The site on this nuclear transport factor 2 family protein, from Alphaproteobacteria, posed a problem of mixed chemistry. Aliphatic and aromatic side chains lay among lysine, arginine, small polar residues and exposed backbone, so a nanobody had to cover greasy surface while finding partners for the polar groups around it. All structures and binding outcomes described here were predicted by computation, and none was measured.

The target sequence: MLIYTEMEAAMRTDDADRYAALLAENFEYVRHKSQDTIGREAMRNLLTKVWRPGNRTIEDLRCLYENDDILVVHTTLSFASGSREGAMIVHHKRDGLIVRAESGVSDLSDGARPGSVPQRIPTHSAAPGSGPIPHETSI

The starting nanobody: QVQLVESGGGLVQSGDSLRLSCTASGRTDGIEVTGWYRQAPGKRRELVADIFANGNTEYADSVKGRFTISRDNTKDTVYLQMNSLKPEDTAVYYCNAATEKELREYWGKGTQVTVSS

Structure prediction before any mutation:
């Protein structure tokens, strides 16, 4: 069962309850720094605190891939605190509900918006588009 | 790592005022919301008031008009001004801060507020 459309609707309306309805009772969100997880109710409570009108802005939100087993989402967010971040989130599904989510997050607080080309080579700048960066491995 | 330290609790009479303080230290960047919760004996912890990074505030219905949350960024301190206190406001009051980054929240150890009739 594909769930991205419902997830997108919940995220764009700051609706933590609608988002939590996509989570299985045994849902785990992986927190890498503390090497632990948080469950569905903890996630609902935390999102209820943070998902407030005017507190965060979705600058980009896309489904990168979805099948019956996984959903991969890319998002770029900015917050009233001044923080900006880009996230890629892998959701593992069972029976149309998310049982586990893991994310990679880049801090963008002093960076360009997605789709800009702030190459390490902003040269004249304008290496539009790609510039992968030959990798100076920014992190 | 954020540490939250509350102060200002105590024993007062019905109708009195108190001001609670919550001072944050450590890596305080990225805090999106700071707030006060309270827990009376035998009850669940409940939200009292929140203040967001953009200055917006929210209050529980039971305290609207009596309590005011505010922030002094020069001291990394959030205040809860509690006016017209009632015995039902008796509780341990906890400071809480939440970040979107890594979906974290932090709690203080709490400060007791006791309102006698």
């Amino acid at each position: 069962m594909l769930i991205y459309t419902e997830m997108e609707a919940a995220m764009r309306t700051d609706d933590a309850d609608r988002y939590a309805a996509l989570l299985a009772e045994n849902f785990e969100y992986v927190r890498h720094k503390s090497q632990d997880t948080i469950g569905r109710e903890a996630m609902r409570n935390l999102l209820t605190k943070v998902w407030r009108p005017g507190n965060r802005t979705i600058e980009d939100l896309r489904c990168l891939y979805e099948n019956d087993d996984i959903l991969v989402v890319h998002t770029t967010l900015s917050f009233a605190s001044g923080s900006r971040e880009g996230a890629m989130i892998v959701h593992h599904k069972r029976d149309g509900l998310i049982v586990r989510a893991e994310s990679g997050v880049s801090d963008l607080s002093d960076g360009a918006r997605p789709g800009s080309v702030p190459q390490r080579i902003p040269t004249h700048s304008a290496a539009p588009g790609s510039g992968p960066i030959p990798h100076e491995t920014s992190i | 790592q954020v540490q939250l330290v509350e102060s200002g609790g105590g024993l007062v009479q019905s109708g009195d005022s108190l001001r609670l303080s919550c001072t944050a230290s450590g890596r305080t960047d990225g805090i999106e919301v700071t707030g006060w919760y309270r827990q009376a004996p035998g009850k669940r912890r409940e939200l009292v008031a929140d203040i967001f990074a953009n200055g917006n505030t929210e209050y529980a219905d039971s305290v609207k008009g009596r309590f005011t949350i505010s922030r002094d960024n020069t001291k990394d301190t959030v205040y809860l001004q509690m006016n017209s206190l009632k015995p039902e406001d008796t509780a341990v009051y906890y400071c809480n801060a939440a970040t979107e980054k890594e979906l974290r929240e932090y709690w203080g150890k709490g400060t007791q507020v006791t309102v006698s009739s």

Numbering runs sequentially along each chain and follows no antibody scheme. Every swap was made in the nanobody, and each variant was compared with the template, the best design up to that point.

The first variant, with leucine in place of Ala53 in CDR2 and serine in place of Arg104 in CDR3, was predicted to be neutral. Leucine lay against the target's Ala80 and Ser81, as alanine had. Serine removed a positive charge from beside the target's Arg31 but gave up a hydrogen bond to its Ser34. The pose also shifted, which blurred the effect of either swap, and the template was kept.

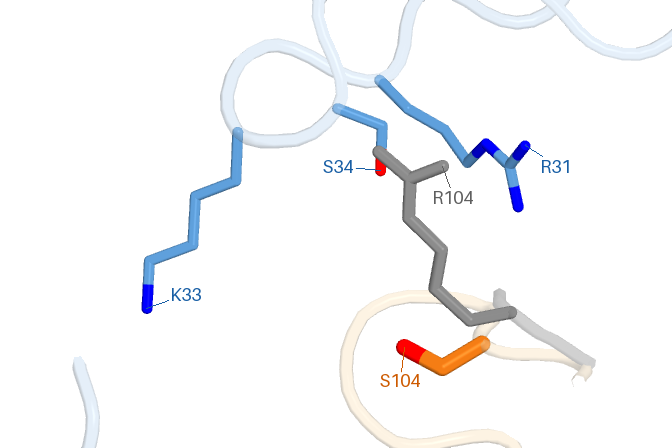
Serine in place of Arg104 near the target's Arg31, Lys33 and Ser34, with the old side chain gray, the new one orange and target residues blue. Dashes in these pictures mark polar contacts in a single prediction; a bond that most other predictions lack is treated as absent in the text.

Glutamine in place of Glu32, in CDR1, improved the modelled interface. Glutamate had rested on the target's Phe79 and hydrogen-bonded to Ser81. Glutamine kept Phe79, added Val50 and made a backbone hydrogen bond to Asn55, while new backbone bonds formed elsewhere in CDR1 and CDR2. An uncharged amide is cheaper to bury than a carboxylate, which probably suited these nonpolar neighbours. This variant became the template.

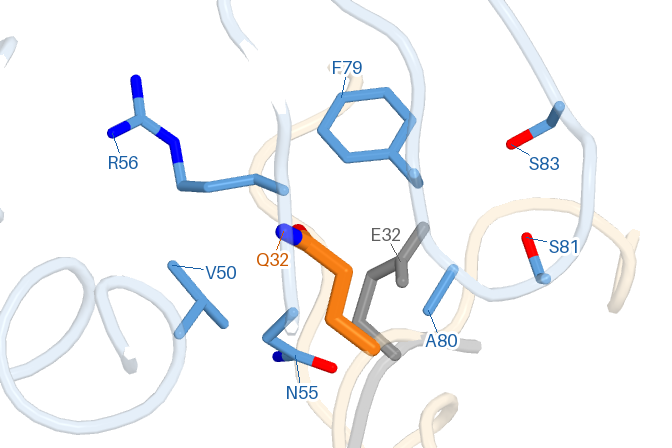
Glutamine in place of Glu32, with the target's Val50, Asn55, Phe79 and Ser81.

With leucine in place of Val33, the nanobody was predicted to bind more weakly. Both side chains leaned on the target's Lys49, so the extra carbon bought no new partner, and the backbone bond from the binder's Ala53 to the target's Asn55 disappeared. The larger residue may have nudged the neighbouring loop. Valine stayed.

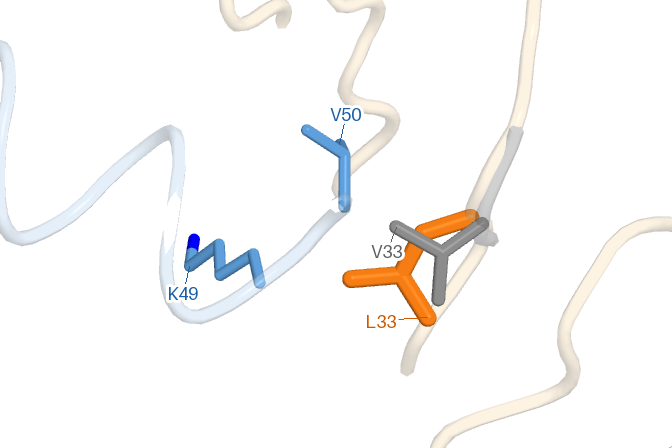
Leucine in place of Val33, beside the target's Lys49 and Val50.

A variant with tryptophan in place of Phe52 and lysine in place of Ala53 was far less likely to bind, by the model. In the template, Phe52 lay against the target's Arg52 and Asn55, and Ala53 against its Ala80 and Ser81. The variant could not be placed reliably on the target, leaving no new contacts to interpret. Crowding was plausible, but neither swap could be singled out, and both were dropped.

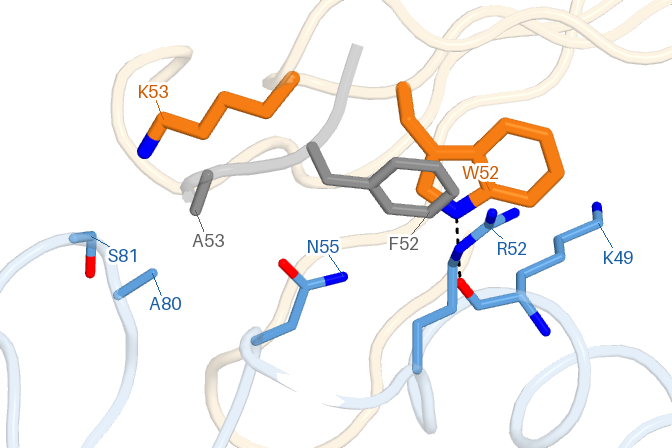
Tryptophan in place of Phe52 and lysine in place of Ala53, with the target's Arg52, Asn55, Ala80 and Ser81.

Isoleucine in place of Ala98, in CDR3, scored level with the template. Alanine had touched the target's Lys49, and isoleucine also reached Leu46 and Val50, a reasonable hydrophobic match. However, the pose moved and backbone bonds to the target's Ser81 and Asn55 gave way to other polar contacts. The gains and losses apparently cancelled, and alanine was retained.

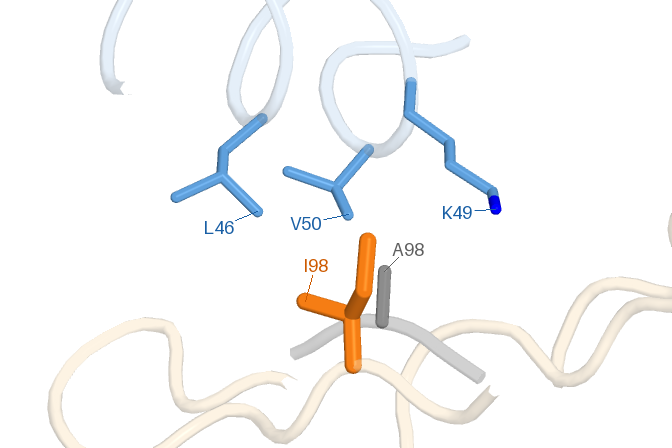
Isoleucine in place of Ala98, against the target's Leu46, Lys49 and Val50.

Glutamine in place of Asn54, together with phenylalanine in place of Leu103, was predicted to be beneficial. Glutamine kept a hydrogen bond to the backbone of the target's Pro53, lost one to Gly54 and newly rested on Asn55. Phenylalanine sat in the same patch as leucine, on the target's Tyr29, Met43 and Leu46, trading Ile38 for Leu47 and preserving the backbone bond to Arg31. The ring may have filled that patch better, although the credit could not be divided. Both swaps entered the template.

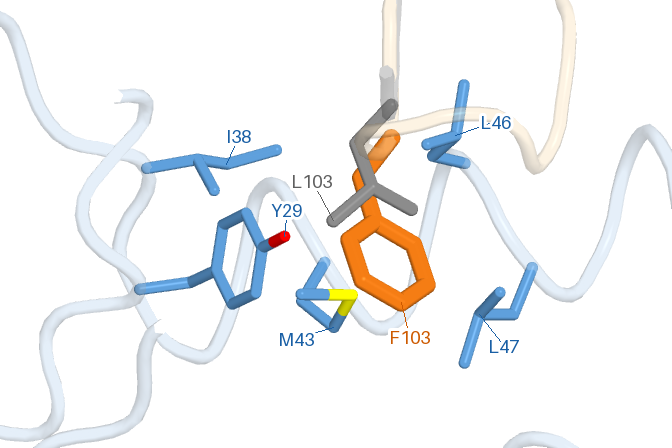
Phenylalanine in place of Leu103, among the target's Tyr29, Ile38, Met43, Leu46 and Leu47.

Serine in place of Asp29, in CDR1, scored below this template. The backbone bonds to the target's Ser81 and Ser83 survived, but the shorter side chain no longer lay against Ser83. Removing a negative charge near the target's Asp107 might have been expected to help, yet evidently did not compensate. The swap was set aside.

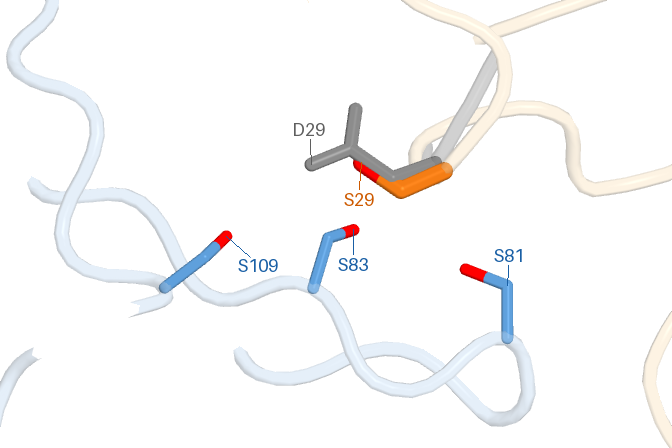
Serine in place of Asp29, near the target's Ser81, Ser83 and Ser109.

The modelled interface also deteriorated with tyrosine in place of Asp29. The ring spread across the target's Gly82, Ser83, Ser109, Gly111 and Ala112, with hydrogen bonds to Ser109 and the Gly82 backbone. But the binder's own backbone no longer bonded to Ser81 and Ser83, suggesting that broader contact was a poor exchange for a well-seated loop. Aspartate remained.

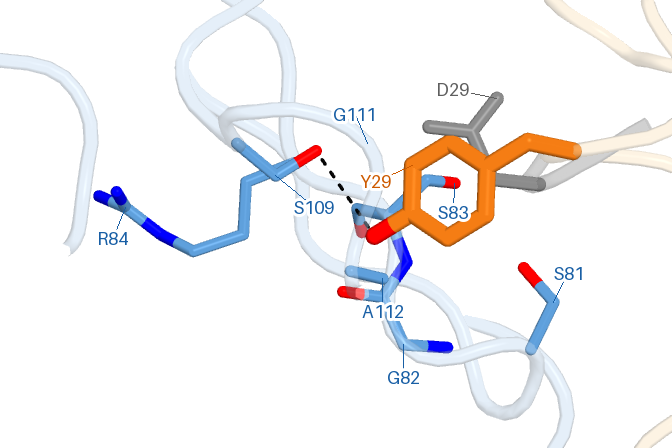
Tyrosine in place of Asp29, with the target's Ser81, Gly82, Ser83, Ser109, Gly111 and Ala112.

Tyrosine in place of Phe103 was predicted to be neutral. It kept the phenylalanine's contacts and also touched the target's Ile38. The patch seemed to have room for a hydroxyl but offered it no hydrogen bond, and the template did not change.

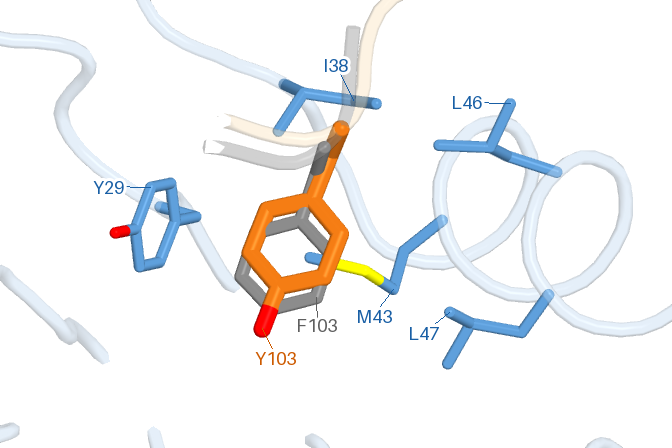
Tyrosine in place of Phe103, among the target's Tyr29, Ile38, Met43, Leu46 and Leu47.

A variant carrying leucine in place of Phe52 and lysine in place of Arg104 was about as likely to bind as the template, by the model. Leucine still lay on the target's Arg52 and added Asn55, so a ring appeared dispensable there. Lysine only grazed the target's Arg31 and Ser34, losing the arginine's hydrogen bond. Elsewhere, the binder's Asp50 gained a salt bridge to the target's Arg52, while its Ala53 lost the bond to Asn55. Neither swap was kept.

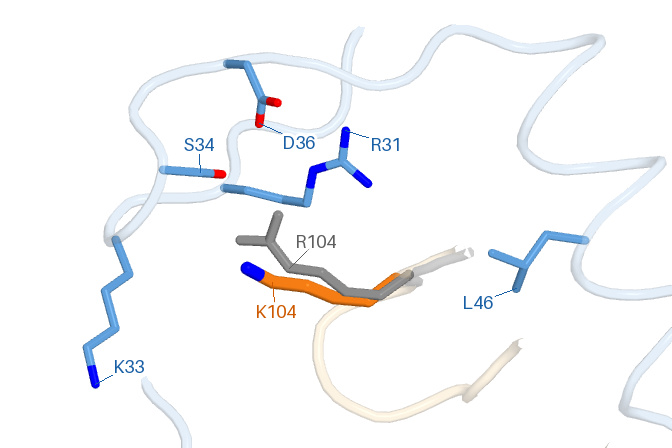
Lysine in place of Arg104, near the target's Arg31, Ser34 and Leu46.

Combining leucine in place of Asp29 with asparagine in place of Arg104 was predicted to be strongly deleterious. Leucine still touched the target's Ser83 but lost the backbone bond to it, keeping the one to Ser81. Asparagine hydrogen-bonded to the target's Arg31 instead of Ser34. A greasy side chain among serines was a possible culprit, but these modest contact changes did not explain so large a drop. The pair was discarded.

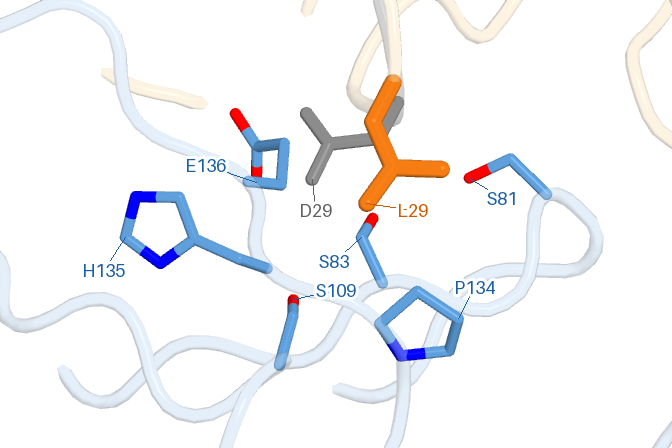
Leucine in place of Asp29, near the target's Ser81, Ser83 and Ser109.

With arginine in place of Gly30 and aspartate in place of Glu100, the nanobody scored far below the template. Glycine had scarcely met the target, whereas arginine formed a salt bridge with its Asp107. Glutamate had reached the target's Trp51, Arg56 and Leu77, pairing its charge with Arg56. Aspartate, one methylene shorter, kept the hydrogen bond to Trp51 and touched Val50, but lost that packing and the salt bridge. Lost reach may have been the cause, though neither swap was tested alone. Both were dropped.

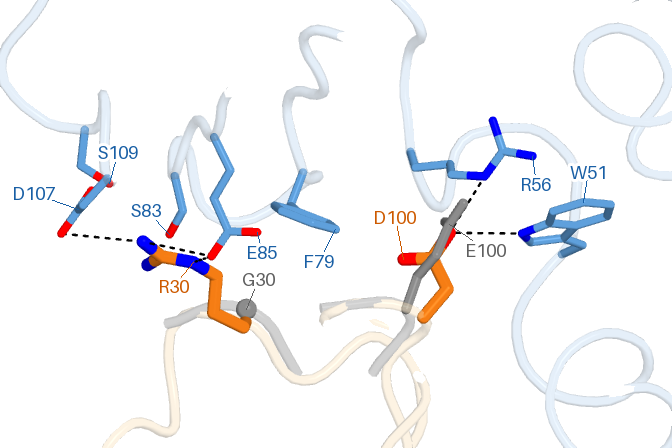
Aspartate in place of Glu100 and arginine in place of Gly30, with the target's Trp51, Arg56, Phe79 and Asp107.

Tyrosine in place of Phe52, paired with histidine in place of Ala98, was predicted to bind much more weakly. Tyrosine added a hydrogen bond to the target's Arg52, and histidine pressed on its Leu46 and Lys49, where alanine had made only glancing contact with the helix. Meanwhile, the binder's Asn96 lost its bond to Lys49, and its Glu100 stopped packing against Trp51 and Arg56. The added bulk may have displaced CDR3. The template stood.

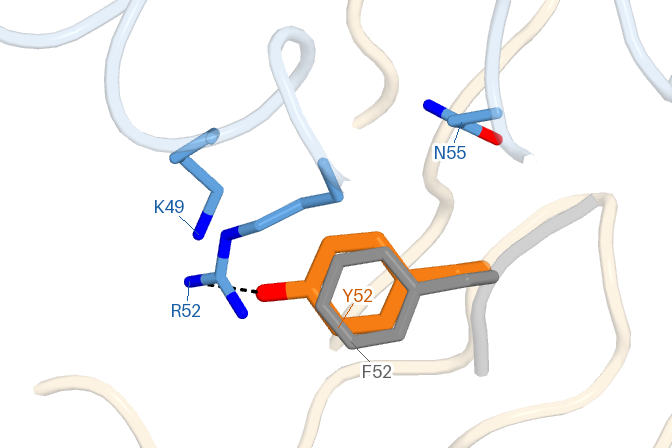
Tyrosine in place of Phe52, near the target's Lys49, Arg52 and Asn55.

Tryptophan in place of Gly30 and histidine in place of Lys101 together scored above the template. Lysine had merely rested against the target's Glu85, while histidine hydrogen-bonded to it. Tryptophan only brushed the target's Ser81 and Ser83, but new backbone bonds joined the binder's Ile31 to Ser81 and its Gln54 to Asn55. Replacing a flexible glycine might have steadied CDR1, or the histidine bond might have mattered more. The pair was carried forward.

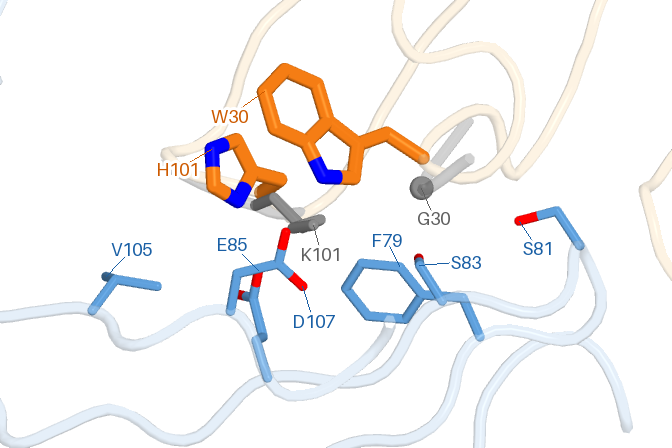
Histidine in place of Lys101 and tryptophan in place of Gly30, with the target's Phe79, Ser81, Ser83 and Glu85.

Glutamate in place of Arg104 left the modelled interface about as good as before. It turned a like-charge encounter with the target's Arg31 into a salt bridge and kept the hydrogen bond to Ser34. That so tidy a charge reversal earned nothing suggested that charge mattered little here, perhaps because water screened it. Arginine stayed.

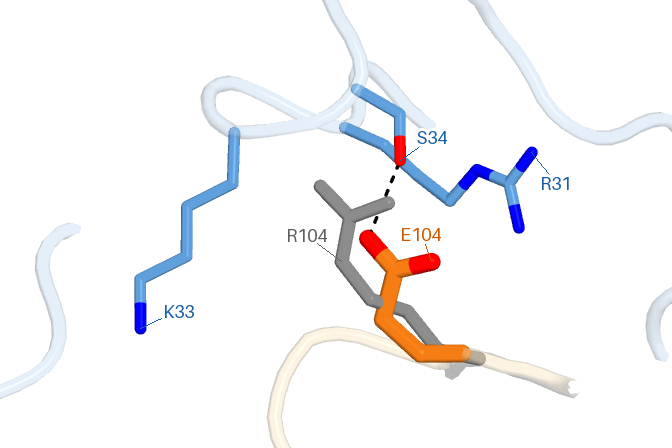
Glutamate in place of Arg104, beside the target's Arg31, Lys33 and Ser34.

Asparagine in place of Asp29, with histidine in place of Phe103, was predicted to be neutral. Asparagine preserved the backbone bonds to the target's Ser81 and Ser83, though it no longer packed on Ser83. Histidine held the hydrophobic patch, touching Ile38 instead of Leu47, and kept the backbone bond to Arg31. Similar shapes may have made both swaps tolerable, but neither was adopted.

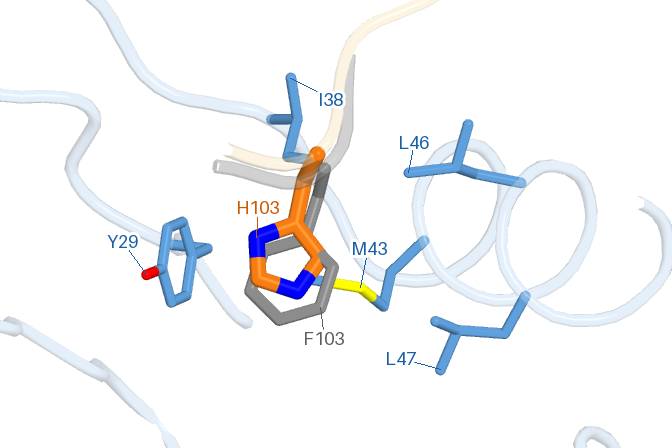
Histidine in place of Phe103, among the target's Tyr29, Ile38, Met43, Leu46 and Leu47.

The best design overall therefore carried Trp30, Gln32, Gln54, His101 and Phe103. It scored far above the starting nanobody, and its interface was predicted with confidence.

The final sequence: QVQLVESGGGLVQSGDSLRLSCTASGRTDWIQVTGWYRQAPGKRRELVADIFAQGNTEYADSVKGRFTISRDNTKDTVYLQMNSLKPEDTAVYYCNAATEHEFREYWGKGTQVTVSS

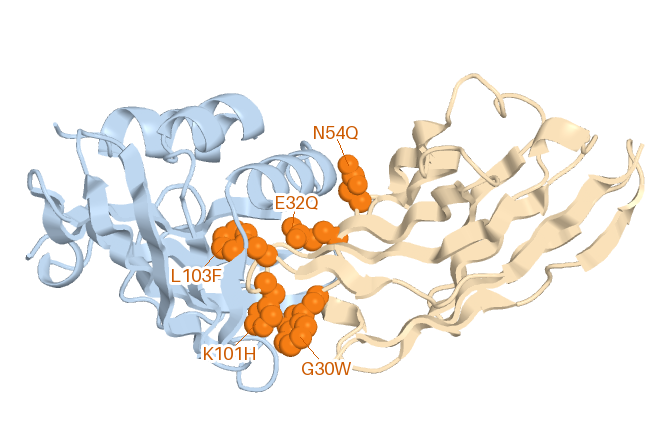
The whole final complex, with the target pale blue, the nanobody pale orange and the side chains that differ from the start as orange spheres.

For this target, the predictions favored a ring at binder position 103, over the target's Tyr29, Met43, Leu46 and Leu47, and uncharged glutamine at 32, against its Val50 and Phe79. They favored backbone bonds from CDR1 to the target's Ser81 and Ser83, with aspartate or perhaps asparagine at 29, and from CDR1 and CDR2 to its Asn55. The best design also kept the binder's Glu100 reaching the target's Trp51 and Arg56, and its Tyr37, Asn96 and Glu105 engaging Lys49. Trp30, Gln54 and His101 were favored only as members of pairs, and charge at 104 seemed to matter little.

The predictions argued against serine or tyrosine at 29 and leucine at 33. With less certainty, since these came in pairs, they disfavored leucine at 29, rings larger than phenylalanine at 52 and a shortened acid at 100. Extra contacts or a new salt bridge did not by themselves ensure a better prediction, particularly when existing hydrogen bonds were lost.